A leucine sits among the glutamates of a helix in dynein light chain, making a greasy spot on an acidic surface. This opisthokont protein is our target, and the binder is an antibody Fv. Every structure and binding effect here comes from computer prediction, so treat each as an informed guess rather than a measurement.

Target: MSQVPIVKAFDMPEELKEEVFTVSLEAMENSMLEREIAATIKKELDKKCGKTWHVIVGKNFGSYVTHEKGCFIYYYIGSYAFLVFKSA

Starting antibody: VH: QVQLVQSGAEVKKPGASVKVSCKASGYTVTDHFLNWVRQAPGQGLEWMGLIFSKFGLTNYAQKLQGRVTMTTDTSTSTAYMELRSLRSDDTAVYYCARRQRLSGFSYWGQGTLVTVSS VL: DIQMTQSPSSLSASVGDRVTITCKASQNIYGRLGWYQQKPGKAPKRLIYSADDLSSGVPSRFSGSGSGTEFTLTISNLQPEDFATYYCQQYSYKSVTFGQGTKLEIK

A model of the two together, with the target as the first chain:
Amino acid sequence: MSQVPIVKAFDMPEELKEEVFTVSLEAMENSMLEREIAATIKKELDKKCGKTWHVIVGKNFGSYVTHEKGCFIYYYIGSYAFLVFKSA
Amino acid sequence: QVQLVQSGAEVKKPGASVKVSCKASGYTVTDHFLNWVRQAPGQGLEWMGLIFSKFGLTNYAQKLQGRVTMTTDTSTSTAYMELRSLRSDDTAVYYCARRQRLSGFSYWGQGTLVTVSS
Amino acid sequence: DIQMTQSPSSLSASVGDRVTITCKASQNIYGRLGWYQQKPGKAPKRLIYSADDLSSGVPSRFSGSGSGTEFTLTISNLQPEDFATYYCQQYSYKSVTFGQGTKLEIK
């Protein structure tokens, strides 16, 4: 069993986490550019999970955000950090 | 063009191991999910596991934990599935399959018949 | 682990008919649902991905619908080549589950 993704913080039901992780790894199949990965994740989540999602992908950043209940996760895949949350 | 070509049919005795190969062309085998699926005669499709080597990701079907190993060899662009401690109910056609984009399995190998009998 | 329950297990129909196959997931799968057609001796062929997106080269008489936990494959104006076994599939980064299959037979 692999330890991918590595979750650092979350407020999100398990089923939604599975969708977020699936879309994230699929985005990384198709691009290594952080902006393109973030755009793909955001577009899929807006389409399938309702608007409005925000996605940051990078290697070294601080963050402090307000999010909808149950719609926040911060995780790593390899060396990339992902901040994914919904805000209306 | 993405193409997946599998190794040939095998006949094995109970307790042996089998290692099926899946040669990938048209893409880098480590950069995509690769799934293994089997189908016993007259039965449905059974997912065995997946590998995404770029991120060190492997996940196996729970019933096969401890008996299956999936690997890739980048230099030959080939994926491998090894099933150990074979039983007669492991007789099946074994497929490798790859997703296309954000979707299910669109590329399948031709299948490899593995027969386990005494 | 996600369970996929497919119904019916078999179905008899005539050329020209409209048929419906259903698939139920044990949890919300957010439309990560595929439909596959398989003929004897051949690898499965993907018909539908993302619940309702038609694969390239698949006739428009095939359609998928559903969301959340319940999904449907509809085949309109059945043709002789459509008599086969059909599987639904959920997919994710960590696991894949197939339904048990629906055999579509000529009446």

Numbering runs sequentially along each chain. Antibody residues are marked heavy-chain or light-chain, and unmarked residues belong to the target. Each mutant is built from, and compared with, the best design so far, called the working design.

## Mutant 1

Problem: What happens when light-chain Q to E at position 27 joins light-chain S to E at position 50?

Solution: Predicted binding is essentially unchanged, so neither edit is kept. Light-chain E50 turns a faint contact with target K48 into a salt bridge, but lies near E44. Light-chain E27 still rests against E15, with E18 close by. Attraction and repulsion may cancel.

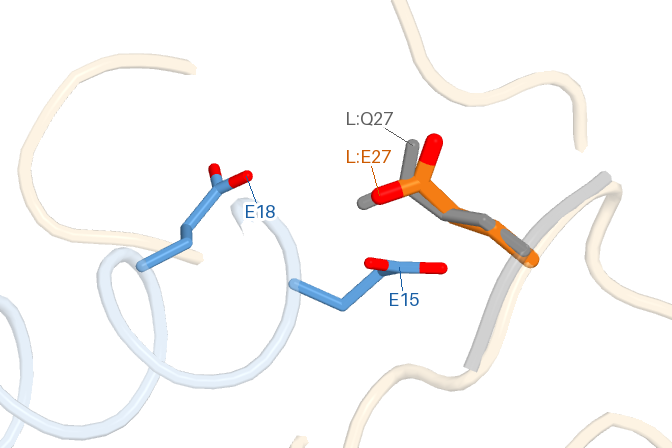
Light-chain Q to E at position 27 near target E15 and E18, with the old side chain gray, the new one orange and target residues blue. Throughout, dashed lines are the polar contacts of just the one model drawn; the text follows the consensus of the predictions, so the two can differ.

## Mutant 2

Problem: How about light-chain D to Q at position 53 and S to R at position 92?

Solution: Predicted binding is sharply reduced, and the model cannot place the antibody reliably. Light-chain D53 has no stable contact to lose, while light-chain S92 just grazes target T22. Arginine may be too bulky there, though either edit could be responsible.

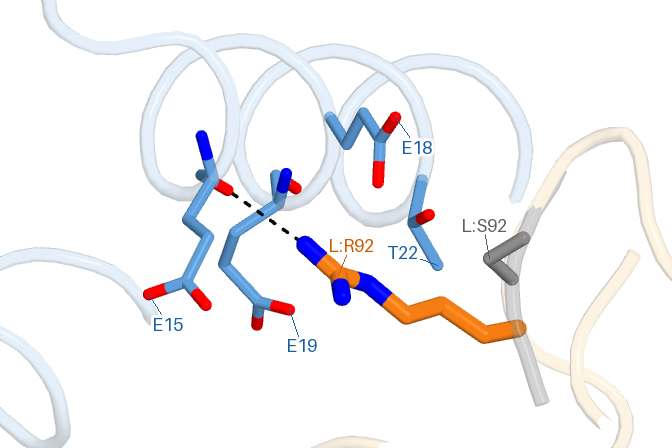
Light-chain S to R at position 92, with target E15, E18, E19 and T22.

## Mutant 3

Problem: What follows from heavy-chain F to P at position 33 and light-chain Y to D at position 30?

Solution: The pair is predicted to be highly deleterious, leaving no trustworthy pose. Heavy-chain F33 normally covers target L25 and makes a backbone hydrogen bond with E29, and proline lacks both the ring and a backbone NH. Light-chain Y30 lies across E15, L16, E19 and C49, where aspartate probably meets repulsion.

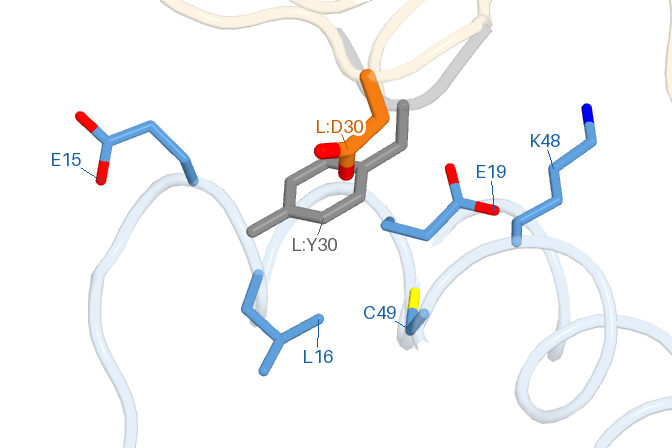
Light-chain Y to D at position 30, overlaid on the earlier pose, with target E15, L16, E19, K48 and C49.

## Mutant 4

Problem: What do heavy-chain F to Y at position 33 and F to N at position 52 do?

Solution: They are predicted to diminish binding greatly, and the docking becomes uncertain. Both original rings, from CDR-H1 and CDR-H2, meet target L25. Adding a hydroxyl to one and replacing the other with a small amide plausibly spoils this hydrophobic patch.

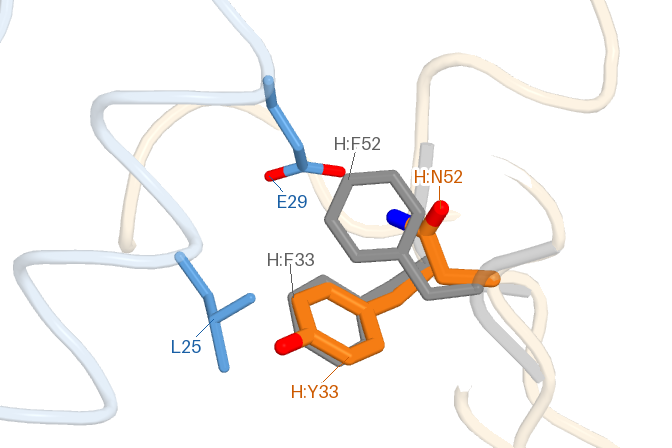
Heavy-chain F to Y at position 33 and F to N at position 52, overlaid on the earlier pose, with target L25 and E29.

## Mutant 5

Problem: What about light-chain Y to F at position 30 and Y to W at position 93?

Solution: The pair is predicted to be neutral and is not adopted. Light-chain F30 preserves the tyrosine's contacts and adds a backbone hydrogen bond with target K48. Light-chain W93 still covers P5, F21, T22 and L25, reaches V4, and now hydrogen-bonds to E18. The rings appear to matter more than the hydroxyls.

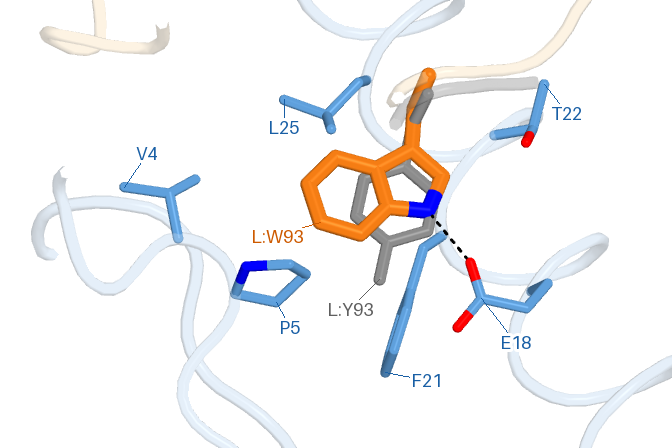
Light-chain Y to W at position 93, with target V4, P5, E18, F21, T22 and L25.

## Mutant 6

Problem: How do heavy-chain F to R at position 33 and K to L at position 54 fare?

Solution: This mutant is predicted to bind far more weakly, with no dependable pose. Arginine might complement the nearby glutamates, but is probably a poor replacement for a ring against target L25. Heavy-chain K54's contact with M32 is altered too, so the blame is unclear.

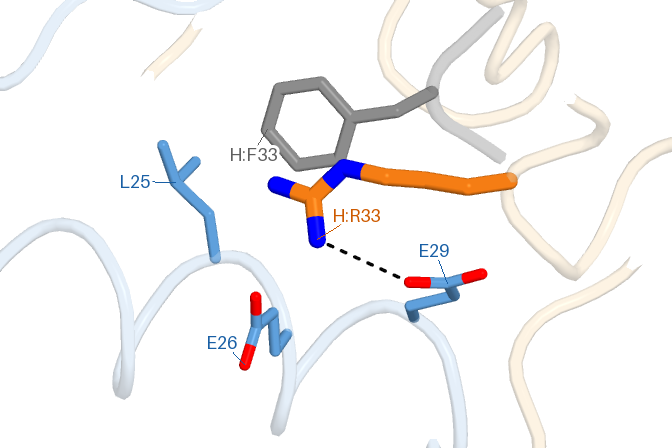
Heavy-chain F to R at position 33, with target L25, E26 and E29.

## Mutant 7

Problem: What comes of heavy-chain N to R at position 59 and light-chain Y to S at position 30?

Solution: Predicted binding drops steeply. Heavy-chain R59 gains hydrogen bonds to target S2 and the V4 backbone, where asparagine had no lasting contact. Light-chain S30, however, only skims E19 and K48. The new bonds apparently cannot repay the lost aromatic surface.

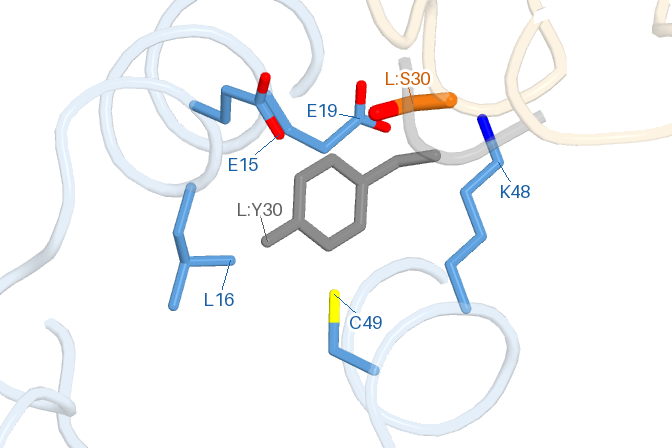
Light-chain Y to S at position 30, with target E15, L16, E19, K48 and C49.

## Mutant 8

Problem: What if we make heavy-chain G to E at position 56 and light-chain K to D at position 94?

Solution: The edits are predicted to be strongly deleterious, and no clear pose emerges. Light-chain K94 forms a salt bridge with target E18, which aspartate would likely repel. Heavy-chain G56 makes a backbone hydrogen bond with S2 that a side chain could disturb.

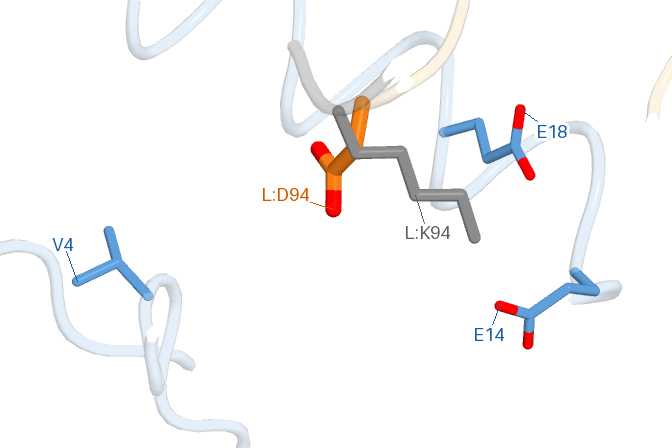
Light-chain K to D at position 94, overlaid on the earlier pose, with target V4, E14 and E18.

## Mutant 9

Problem: How does the design respond to light-chain R to Y at position 32 and Y to Q at position 93?

Solution: Predicted binding is greatly reduced, and the complex cannot be modelled with confidence. Light-chain R32 gives up the charge that pairs with target E19, while light-chain Y93 loses the ring spanning P5, F21, T22 and L25. Either loss could suffice.

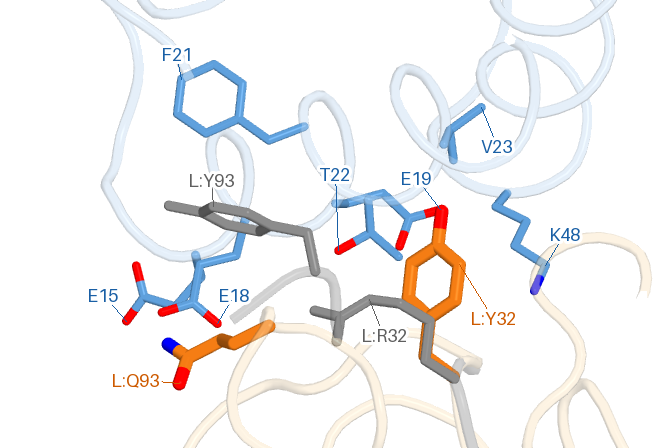
Light-chain Y to Q at position 93 and R to Y at position 32, overlaid on the earlier pose, with target residues including E19, F21 and T22.

## Mutant 10

Problem: What is the effect of heavy-chain L to W at position 57 and light-chain Q to K at position 27?

Solution: They are predicted to diminish binding severely, leaving the pose unresolved. Lysine looks compatible with target E15. Heavy-chain L57 only brushes S2, V4 and L25, yet tryptophan may overfill that space. The contacts do not settle the cause.

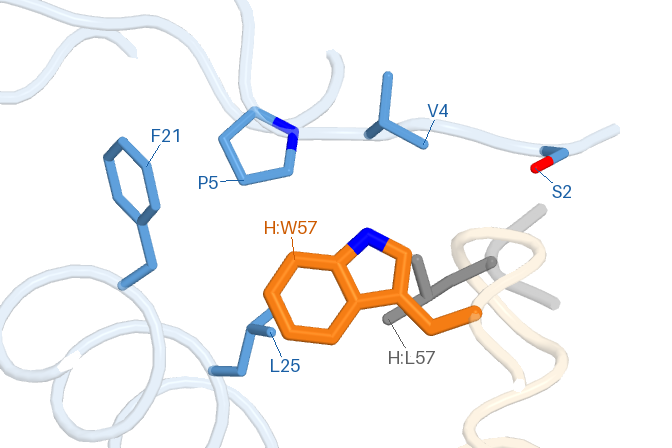
Heavy-chain L to W at position 57, with target S2, V4, P5, F21 and L25.

## Mutant 11

Problem: What happens with heavy-chain F to L at position 52 and light-chain K to R at position 94?

Solution: The mutant is predicted to bind much more weakly. Heavy-chain L52 loses target L25 and scarcely reaches E29, and light-chain R94 loses the E18 salt bridge. Shape seems to matter beyond hydrophobicity or charge.

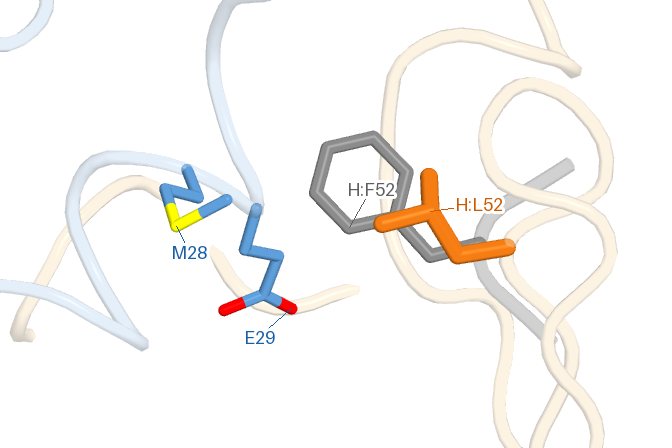
Heavy-chain F to L at position 52, with the old binder overlaid on the new pose, near target M28 and E29.

## Mutant 12

Problem: What about heavy-chain D to S at position 31 and R to K at position 99?

Solution: The pair is predicted to boost binding and enters the working design. Heavy-chain K99 keeps the salt bridge to target E26. Heavy-chain S31 gains a backbone-to-backbone hydrogen bond with N30, and heavy-chain H32 shifts its hydrogen bond from E29 to N30. Removing an acid beside E29 may help, though neither edit is tested alone.

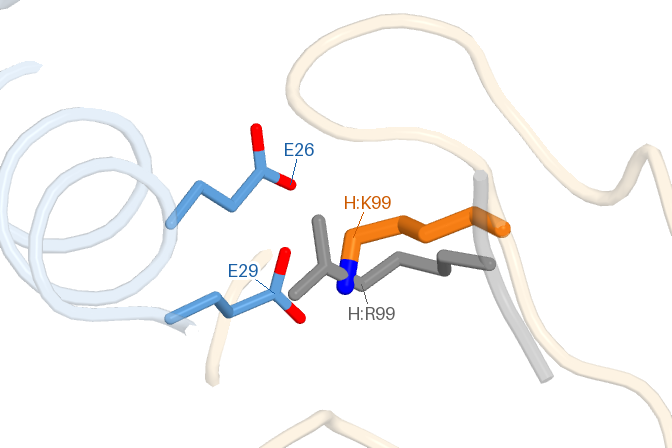
Heavy-chain R to K at position 99, with target E26 and E29.

## Mutant 13

Problem: How do heavy-chain L to S at position 34 and F to E at position 105 perform?

Solution: Predicted binding is improved, and both edits join the working design. Neither position steadily touches the target, before or after. Elsewhere, heavy-chain H32 returns to target E29, heavy-chain F33 settles against E29, and heavy-chain K99 lets go of E26. The loops may rearrange, but these contacts do not explain the gain.

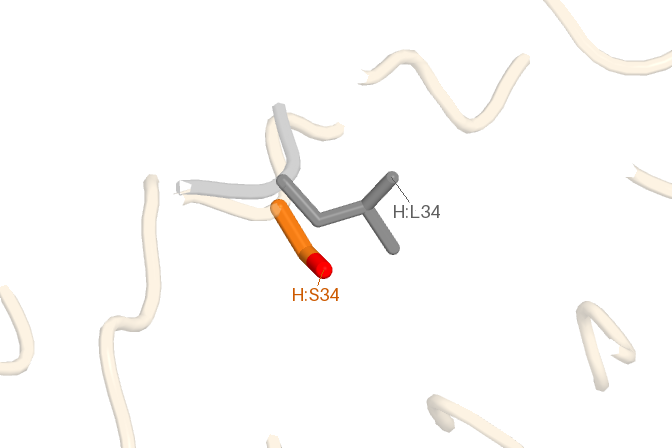
Heavy-chain L to S at position 34, with no target residue near enough to draw.

## Mutant 14

Problem: What follows from heavy-chain F to G at position 33 and light-chain D to E at position 52?

Solution: The pair is predicted to be deleterious and is discarded. Heavy-chain G33 abandons target L25 and E29, and neighboring heavy-chain H32 loses its E29 hydrogen bond. Light-chain E52 forfeits only faint contacts with K47 and K48, so the missing ring is the likelier cause.

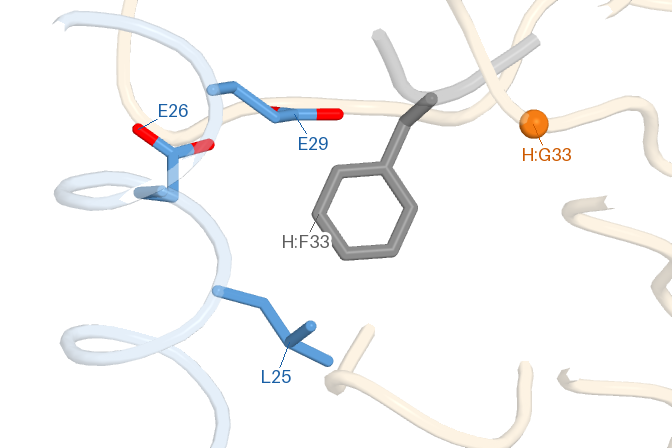
Heavy-chain F to G at position 33, with target L25, E26 and E29.

## Mutant 15

Problem: What do heavy-chain H to R at position 32 and light-chain S to E at position 92 bring?

Solution: Predicted binding falls drastically, with no credible pose. In the working design, heavy-chain H32 hydrogen-bonds to target E29, and light-chain S92 to E18. Glutamate would face a like charge, and both longer side chains may crowd their partners.

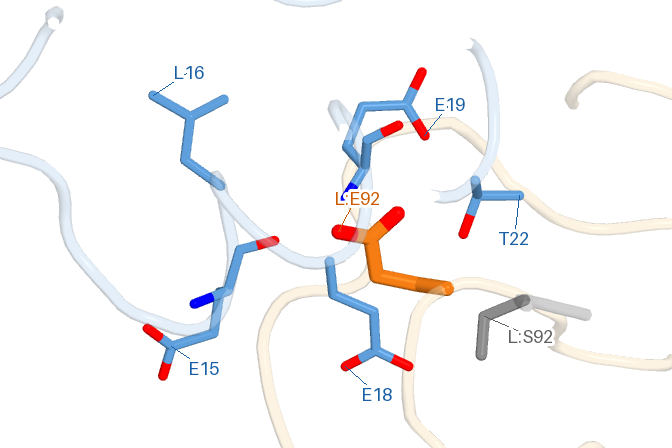
Light-chain S to E at position 92, overlaid on the earlier pose, with target E15, L16, E18, E19 and T22.

## Mutant 16

Problem: What results from heavy-chain F to I at position 55 and light-chain Y to G at position 91?

Solution: Predicted binding is about the same, so the working design stands. Heavy-chain I55 holds target L25 and I77 while releasing V4 and M28. Light-chain position 91 trades a marginal contact with E26 for one with T22. Neither ring seems essential.

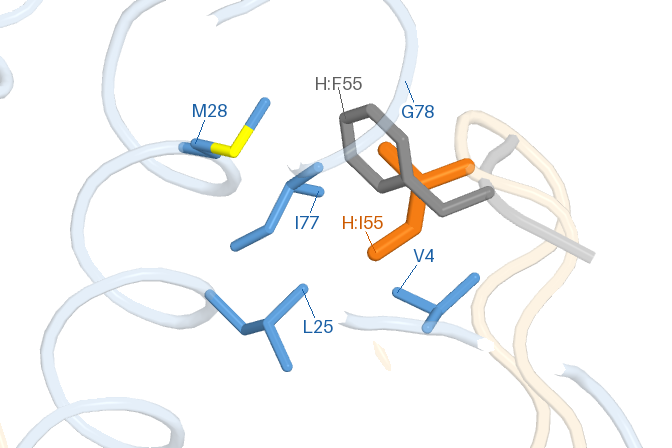
Heavy-chain F to I at position 55, with target V4, L25, M28, I77 and G78.

## What the target wants

The best design is mutant 13, which carries heavy-chain S31, S34, K99 and E105. It is predicted to bind more tightly than the start, with a confidently modelled interface.

Final antibody: VH: QVQLVQSGAEVKKPGASVKVSCKASGYTVTSHFSNWVRQAPGQGLEWMGLIFSKFGLTNYAQKLQGRVTMTTDTSTSTAYMELRSLRSDDTAVYYCARKQRLSGESYWGQGTLVTVSS VL: DIQMTQSPSSLSASVGDRVTITCKASQNIYGRLGWYQQKPGKAPKRLIYSADDLSSGVPSRFSGSGSGTEFTLTISNLQPEDFATYYCQQYSYKSVTFGQGTKLEIK

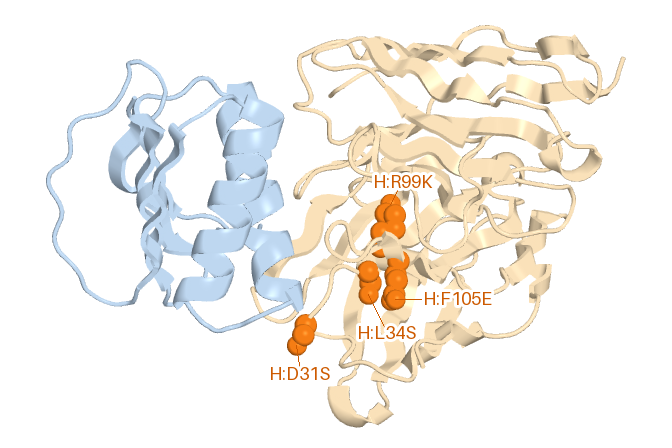
The final complex, with the target pale blue, the binder pale orange and side chains that differ from the start as orange spheres.

The predictions favor aromatic cover for the target's hydrophobic patches, although edits always come in pairs, so individual roles are inferred. Keep phenylalanine at heavy-chain 33 and 52, against target L25 and E29. Keep rings at light-chain 30, over L16 and C49, and light-chain 93, over P5, F21 and T22. Heavy-chain 55 appears to accept a smaller hydrophobe.

Around these patches, the predictions favor well-fitted polar partners. In the final model, heavy-chain R101 pairs with target E19, E26 and E44, light-chain R32 with E18 and E19, and light-chain D53 with K47. Heavy-chain H32 meets E29, while light-chain S92 and K94 meet E18.

They argue against stripping the central rings, placing acids at light-chain 30, 92 or 94, and adding bulk at light-chain 92 or heavy-chain 57. Extra positive charge is no shortcut, even on this acidic surface.